# Editing a minibinder against a purine NTP pyrophosphatase

Our target is a non-canonical purine NTP pyrophosphatase of the RdgB/HAM1 family, from an unclassified Candidatus Micrarchaeota.

Target sequence: MNLLFATTNKGKLEEARSVLSPAKICSVSIELFEPREEGQLAVAEAKAGQALKAVGKPVFVEDSCFYLDAYPGFPGEYSKLVVRKIGVRGVLKLLEGRQRGARFVTILAFAAPRKRLKIFKGECRGRVLERIAGKPREGMHYDSIFAPTGAKKSFARMNKAEKSAYSHRGKALRAFAKWLVKQNDA

Starting minibinder, 63 residues: RRRRRDDDDDDDEARRRRVRRQIAILERFRRDQAGDPSSPLYQSIASLVAEFRRIFRRNFGVP

Computed backbone of the complex, before any changes:
Amino acid sequence: MNLLFATTNKGKLEEARSVLSPAKICSVSIELFEPREEGQLAVAEAKAGQALKAVGKPVFVEDSCFYLDAYPGFPGEYSKLVVRKIGVRGVLKLLEGRQRGARFVTILAFAAPRKRLKIFKGECRGRVLERIAGKPREGMHYDSIFAPTGAKKSFARMNKAEKSAYSHRGKALRAFAKWLVKQNDA
Amino acid sequence: RRRRRDDDDDDDEARRRRVRRQIAILERFRRDQAGDPSSPLYQSIASLVAEFRRIFRRNFGVP
Repeated sequence: MNLLFATTNKGKLEEARSVLSPAKICSVSIELFEPREEGQLAVAEAKAGQALKAVGKPVFVEDSCFYLDAYPGFPGEYSKLVVRKIGVRGVLKLLEGRQRGARFVTILAFAAPRKRLKIFKGECRGRVLERIAGKPREGMHYDSIFAPTGAKKSFARMNKAEKSAYSHRGKALRAFAKWLVKQNDA
Repeated sequence: RRRRRDDDDDDDEARRRRVRRQIAILERFRRDQAGDPSSPLYQSIASLVAEFRRIFRRNFGVP
């Protein structure tokens, strides 16, 4: 089975290939507008519509956000902007003296011609650590300060398989994989 | 069923609230963590607030 994934993030592509094996995942490099002010679901839906329009074939996209319990809705859709501007050190500073619960959420959207959009969600709860732990993989900016519930180390210190077993993206991809099998068996 | 015009107004307000929430959190943090305005962290937070204000102006036309 061949699947198109509209992403320029190599880490996301690598995780998708691992979880969706033996399906072959081909990346599509296109710029997708993200209407962040409309919320995470709206962003994923907009990305899926744009990707389908550009390639004219079945294609999936994903959008991932980081949320701090101490600041409801923050950084959310602006997770990349926030960490690029203030760093993980700035995020740690925001949490001094405050609760440290956090979660990642992935919304994966699958679009196909003449088909209703299909949505898969994955969530990974955990905590923000008090200090930087490990070196995050490229594009995974928060991984060095986040430990999922049930784990003793940060995402940045996990190997790829270990991280994927906990991760929001891994969960969304596994739900997608299950759905794909059911569509093929029907 | 609610009129379409009422739904559009609610959607606009929700969009404004999402951007304003970012600003409010960061401005509160700047005030509560009042430090040297020349420090790198204070400057990077100020830069982020400025970016959110630009996003707000671009999308809604007012601060």

Every structure and binding outcome here is computed rather than measured.

## 1. Arg15 to Asp

We begin in the binder's first helix, where predicted binding under Arg15 to Asp is impaired. The arginine lies against the target's Glu37 and Glu38. Aspartate keeps those neighbours, but it brings a negative charge close to Glu38, and that repulsion is a plausible cost. The binder's Val19, Asn59 and Phe60 pick up contacts with target Glu37 without making up the difference. The starting design remains the current lead.

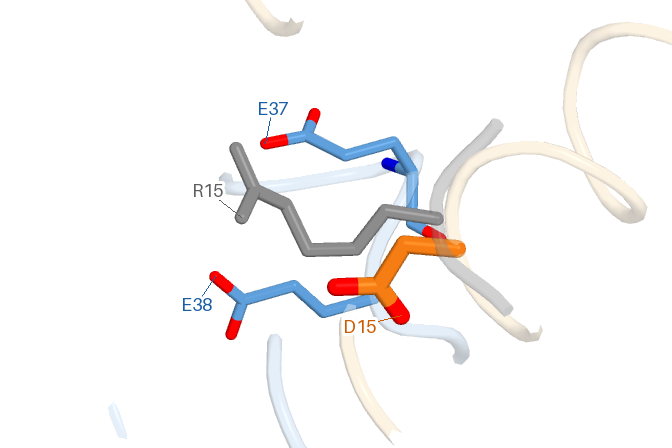
Arg15 to Asp beside target Glu37 and Glu38, with the old side chain in gray, the new one in orange and target residues in blue. Only one of the repeated predictions is pictured each time, with dashes for its possible hydrogen bonds; the discussion ignores those that don't recur across predictions.

## 2. Arg18 to Met

After Arg18 to Met, the binder is predicted to hold the target more loosely than the current lead does. One turn further along the first helix, this arginine hydrogen-bonds to the backbone of target Glu37 and rests against Glu38 and Gly39. Methionine simply touches Glu37. We lose both a hydrogen bond and a positive charge, and beside such an acidic patch the charge may well matter. We keep the arginine.

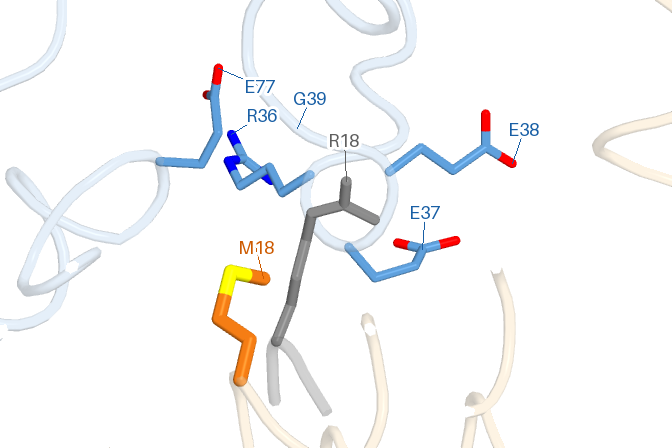
Arg18 to Met, with target Arg36, Glu37, Glu38, Gly39 and Glu77.

## 3. Gln22 to Leu and Leu48 to Val

Introducing Gln22 to Leu and Leu48 to Val sharply lowers the binder's predicted affinity. In the current lead, Gln22 on the first helix meets the target's Phe74 and Tyr78, while Leu48 on the second nestles among the target's Leu81, Val82, Lys85 and Ile86.

The mutant cannot be placed reliably on the target, so we have no new contacts to read. Valine is shorter than leucine and less comfortable in a helix, and leucine at position 22 removes a polar group. Either could hurt, and we leave both behind.

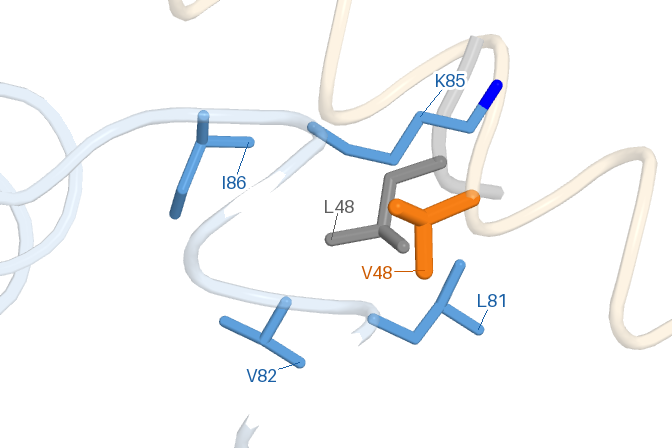
Leu48 to Val, with the mutant laid onto the earlier design's pose beside target Leu81, Val82, Lys85 and Ile86.

## 4. Phe52 to Leu

Next comes Phe52 to Leu, and computed affinity decreases relative to the current lead. From the second helix, the phenylalanine spans the target's Tyr78, Leu81 and Val82. Leucine reaches Tyr78 and Leu81 but misses Val82.

Other contacts shift too: binder Gln22 and Asn59 gain hydrogen bonds and binder Val19 meets target Tyr78, while binder Arg18 leaves target Gly39. A reasonable reading is that the broad ring covers this hydrophobic surface better than a smaller, branched side chain. Phe52 stays.

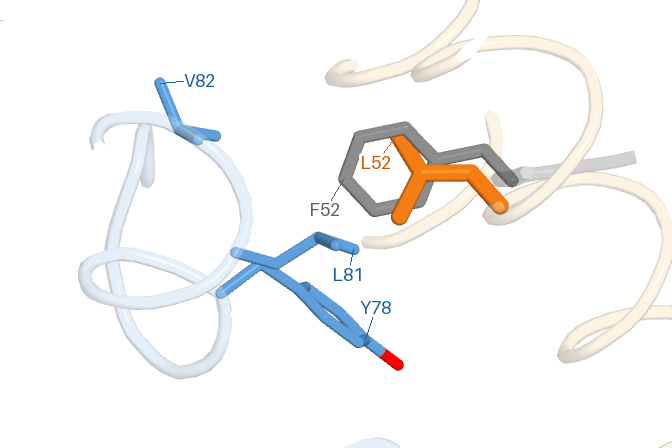
Phe52 to Leu, with target Tyr78, Leu81 and Val82.

## 5. Arg18 to Lys and Arg21 to Gln

Carrying Arg18 to Lys and Arg21 to Gln, the design is expected to be a weaker binder than the current lead. We have seen Arg18 bond to the backbone of target Glu37. Arg21, also on the first helix, only grazes the target's loop at Pro72 and Gly73. With both replaced, the binder's position becomes uncertain, so the contacts cannot tell us which edit is responsible. Neither goes forward.

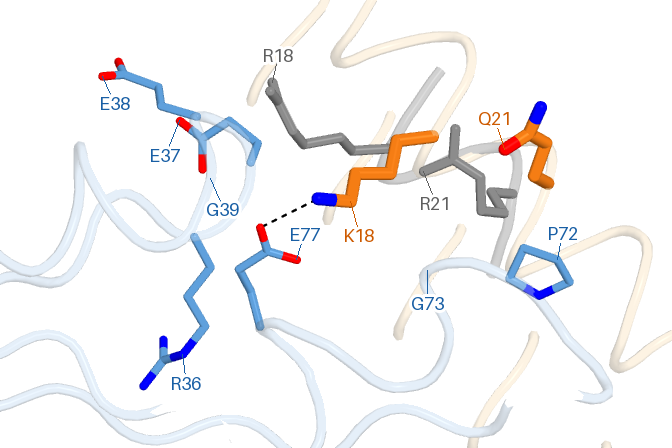
Arg18 to Lys and Arg21 to Gln, with target residues including Glu37, Glu38, Pro72 and Gly73.

## 6. Arg21 to Tyr

Predicted binding under Arg21 to Tyr is improved. Where arginine merely brushes the target's loop, tyrosine settles against its Tyr71 and Pro72 and hydrogen-bonds to the Pro72 backbone. Elsewhere, binder Asn59 gains a hydrogen bond to target Glu37.

Why might tyrosine suit this spot? Aromatic rings tend to sit well against proline and other rings, and a hydroxyl offers a partner for exposed backbone. This mutant becomes the current lead.

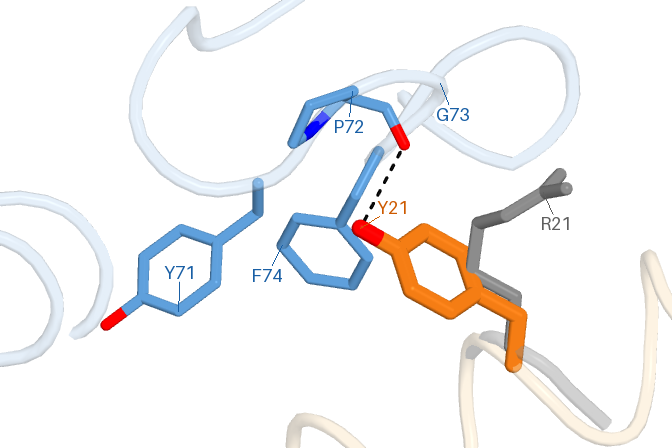
Arg21 to Tyr, with target Tyr71, Pro72, Gly73 and Phe74.

## 7. Ser44 to Gly

After Ser44 to Gly, the modelled binder holds the target more tightly than the current lead does. The serine, on the second helix, rests against target Ile86, whereas glycine hardly reaches Ile86 or its neighbour Lys85. Binder Phe52 also loses target Val82, and binder Asn59 loses its hydrogen bond to target Glu37.

So the contacts do not explain the gain. Glycine usually destabilizes a helix, though perhaps removing a side chain eases the fit here. We carry Gly44 forward with Tyr21.

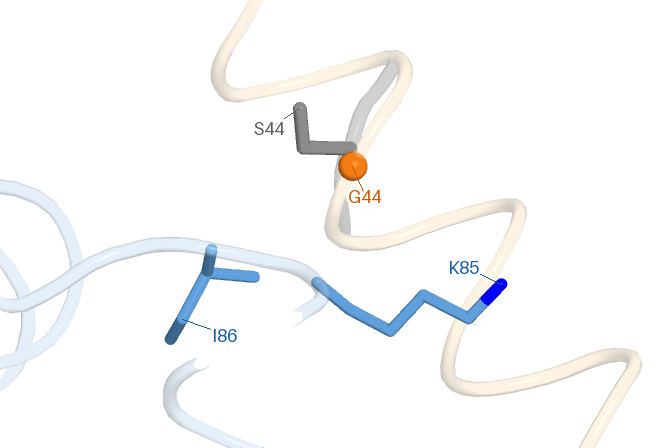
Ser44 to Gly, with target Lys85 and Ile86.

## 8. Arg1 to Met and Phe29 to Val

Introducing Arg1 to Met and Phe29 to Val greatly lowers predicted affinity. Position 1, in the loop at the binder's tip, has no consistent target contact before or after. Phe29, on the first helix, lies across the target's Lys93 and Leu94, and valine retains only Leu94. Losing the ring's reach is a tempting explanation, but the edits arrive together and we cannot divide the blame. The current lead stands.

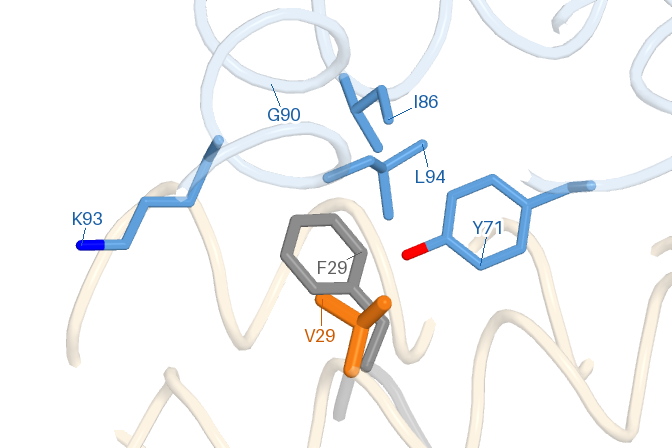
Phe29 to Val, with target Tyr71, Ile86, Gly90, Lys93 and Leu94.

## 9. Arg18 to Lys

Now we take Arg18 to Lys alone, and computed affinity roughly matches the current lead's. Lysine gives up arginine's backbone hydrogen bond to target Glu37 and its contact with Gly39, and just skims target Gly73. Meanwhile binder Gln22 gains a hydrogen bond to the Gly73 backbone, and binder Tyr21 loses its bond to target Pro72.

Recall that methionine here lowers predicted affinity. Although the designs differ elsewhere, the comparison suggests that positive charge matters more than this particular hydrogen bond. With no clear gain, we keep Arg18.

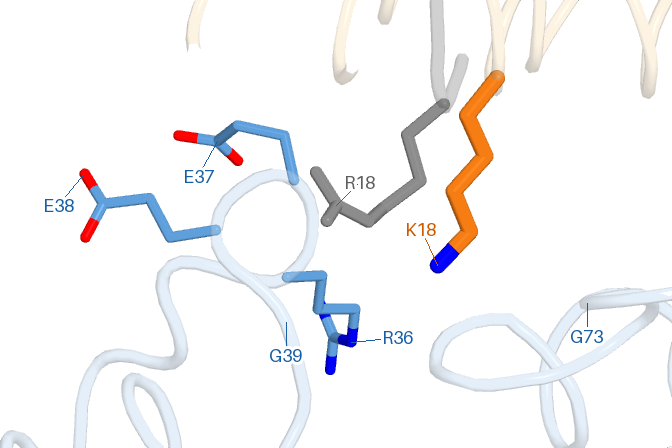
Arg18 to Lys, with target Arg36, Glu37, Glu38, Gly39 and Gly73.

## 10. Leu48 to Trp

Carrying Leu48 to Trp, the design is expected to be a far weaker binder than the current lead. Leucine fits against Leu81, Val82 and Lys85 on a target helix, and with tryptophan no dependable bound arrangement emerges. Both residues are hydrophobic, so we might infer that the large double ring is too bulky for the space. The earlier valine mutant also fits a need for leucine's size and shape, though it carries a second edit. Leu48 stays.

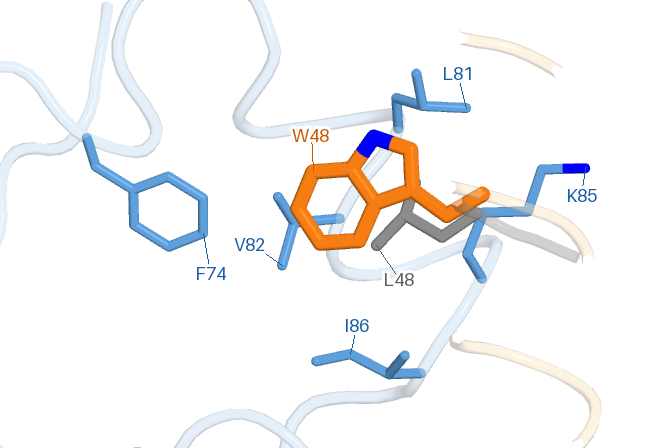
Leu48 to Trp, with target Phe74, Leu81, Val82, Lys85 and Ile86.

## 11. Arg15 to Tyr

Predicted binding under Arg15 to Tyr is severely impaired. We are back beside the target's Glu37 and Glu38, swapping a flexible, positive side chain for a rigid, neutral ring. The resulting complex is too uncertain to show where that ring goes. It may be awkward to accommodate among the glutamates, a very different setting from the loop that welcomes binder Tyr21. We drop this edit.

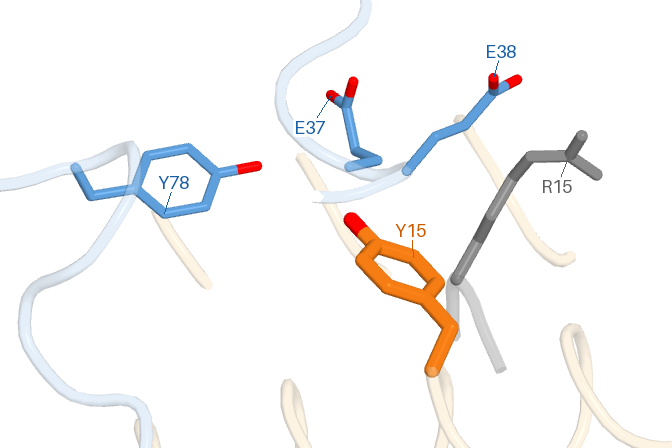
Arg15 to Tyr, with target Glu37, Glu38 and Tyr78.

## 12. Phe29 to Met and Ile45 to Met

After Phe29 to Met and Ile45 to Met, the binder is predicted to hold on much more loosely than the current lead does. Position 29 keeps target Leu94 and trades target Lys93 for Tyr71. On the second helix, position 45 goes from a glancing touch on target Ile86 to real contact with Ile86 and Leu94. Binder Gln22 also gains a hydrogen bond to the backbone of target Gly73.

Notice that added contacts need not mean a better design. Both mutants that replace Phe29 fare much worse, which hints that its ring matters, but neither isolates that edit. We keep neither methionine.

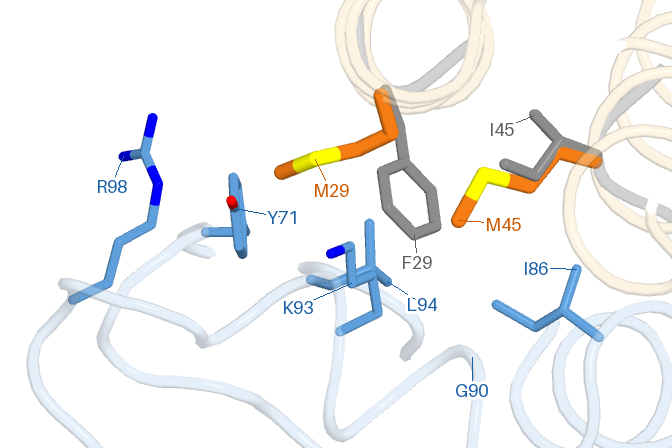
Phe29 to Met and Ile45 to Met, with target residues including Tyr71, Ile86, Lys93 and Leu94.

## 13. Ile45 to Val

Introducing Ile45 to Val keeps predicted affinity about where it is. Both side chains make only marginal contact with target Ile86, so trimming a carbon presumably costs little. Binder Gln33 exchanges its packing against target Lys93 for a hydrogen bond to that residue's backbone. The current lead keeps Ile45.

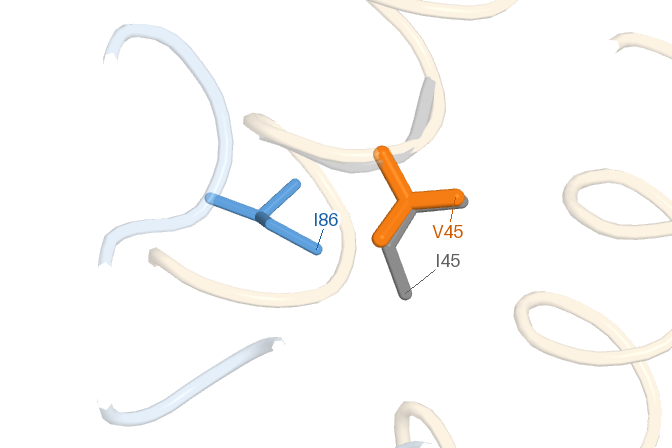
Ile45 to Val, with target Ile86.

## 14. Arg15 to Asp and Gln22 to His

Here we combine Arg15 to Asp with Gln22 to His, and computed affinity increases relative to the current lead. Histidine preserves glutamine's contacts with the target's Phe74 and Tyr78 and adds a hydrogen bond to the backbone of target Pro75. A polar ring seems well suited to that mix of aromatic side chains and backbone. Asp15 still touches target Glu37 and Glu38, with its charge close to Glu38, and binder Val19 gains contact with Glu37.

Remember that Asp15 alone impairs predicted binding in the starting design. But the current lead has changed since then, and His22 is never tested alone, so the credit belongs to the pair. Both edits go forward.

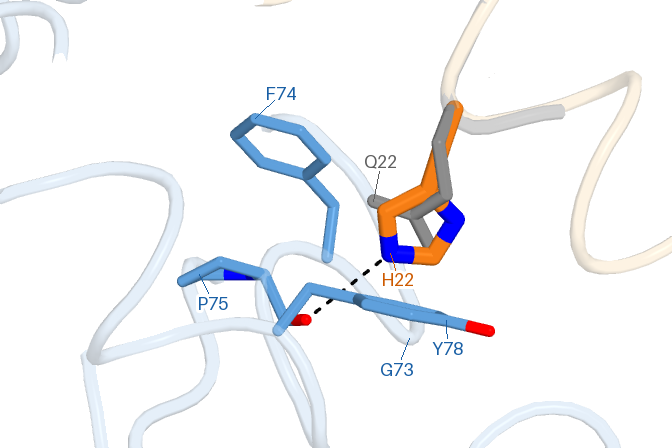
Gln22 to His, with target Gly73, Phe74, Pro75 and Tyr78.

## 15. Val19 to Leu

Carrying Val19 to Leu, the design is expected to bind about as well as the current lead. This first-helix position switches partners, from target Glu37 to target Tyr78. At the same time, binder Ile55 loses Tyr78 and binder Arg18 loses target Gly39. The longer side chain appears to redistribute contacts with no net benefit, so Val19 stays.

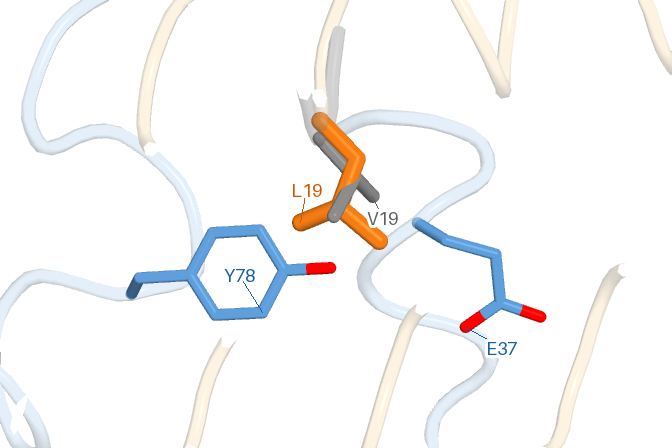
Val19 to Leu, with target Glu37 and Tyr78.

## What this target wants from a binder

Our best design is mutant 14, which carries Arg15 to Asp, Arg21 to Tyr, Gln22 to His and Ser44 to Gly. Its modelled interface is confident, and its predicted binding is far better than the starting design's.

Final sequence: RRRRRDDDDDDDEADRRRVRYHIAILERFRRDQAGDPSSPLYQGIASLVAEFRRIFRRNFGVP

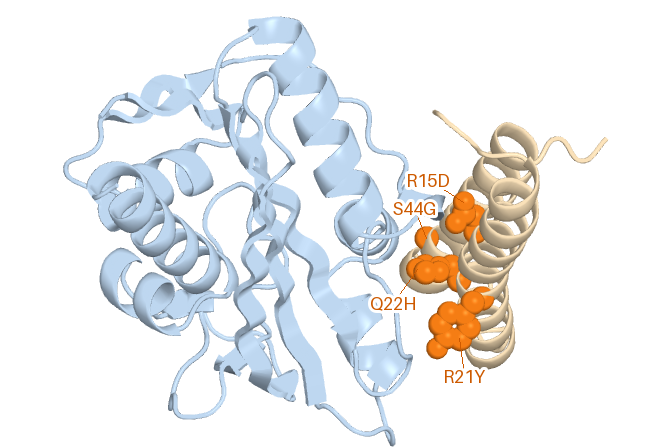
The whole final complex, with the target in pale blue, the binder in pale orange and side chains that differ from the start as orange spheres.

So what do we take home? Along the binder's first helix, the predictions favor rings that can also hydrogen-bond to the target's loop backbone. Tyr21, against target Tyr71 and Pro72, is the clearest case. His22, beside target Phe74, Pro75 and Tyr78, fits the pattern, though its evidence comes from a paired edit. Binder Ile25 and Leu26 add hydrophobic contact with target Phe74, and binder Phe29 appears worth keeping against target Lys93 and Leu94.

On the second helix, the predictions favor leucine at 48 and phenylalanine at 52, which together cover the target's Tyr78, Leu81, Val82 and Lys85. They prefer glycine to serine at 44, for reasons that remain unclear, and tolerate valine at 45.

Near the target's Glu37 and Glu38, they favor a positive side chain at binder position 18 and accept valine or leucine at 19. Aspartate at 15 depends on context, so we should not count it as a gain by itself.

Finally, the predictions steer us away from tryptophan at 48, tyrosine at 15, methionine at 18 and leucine at 52, and, less certainly, from giving up the ring at 29.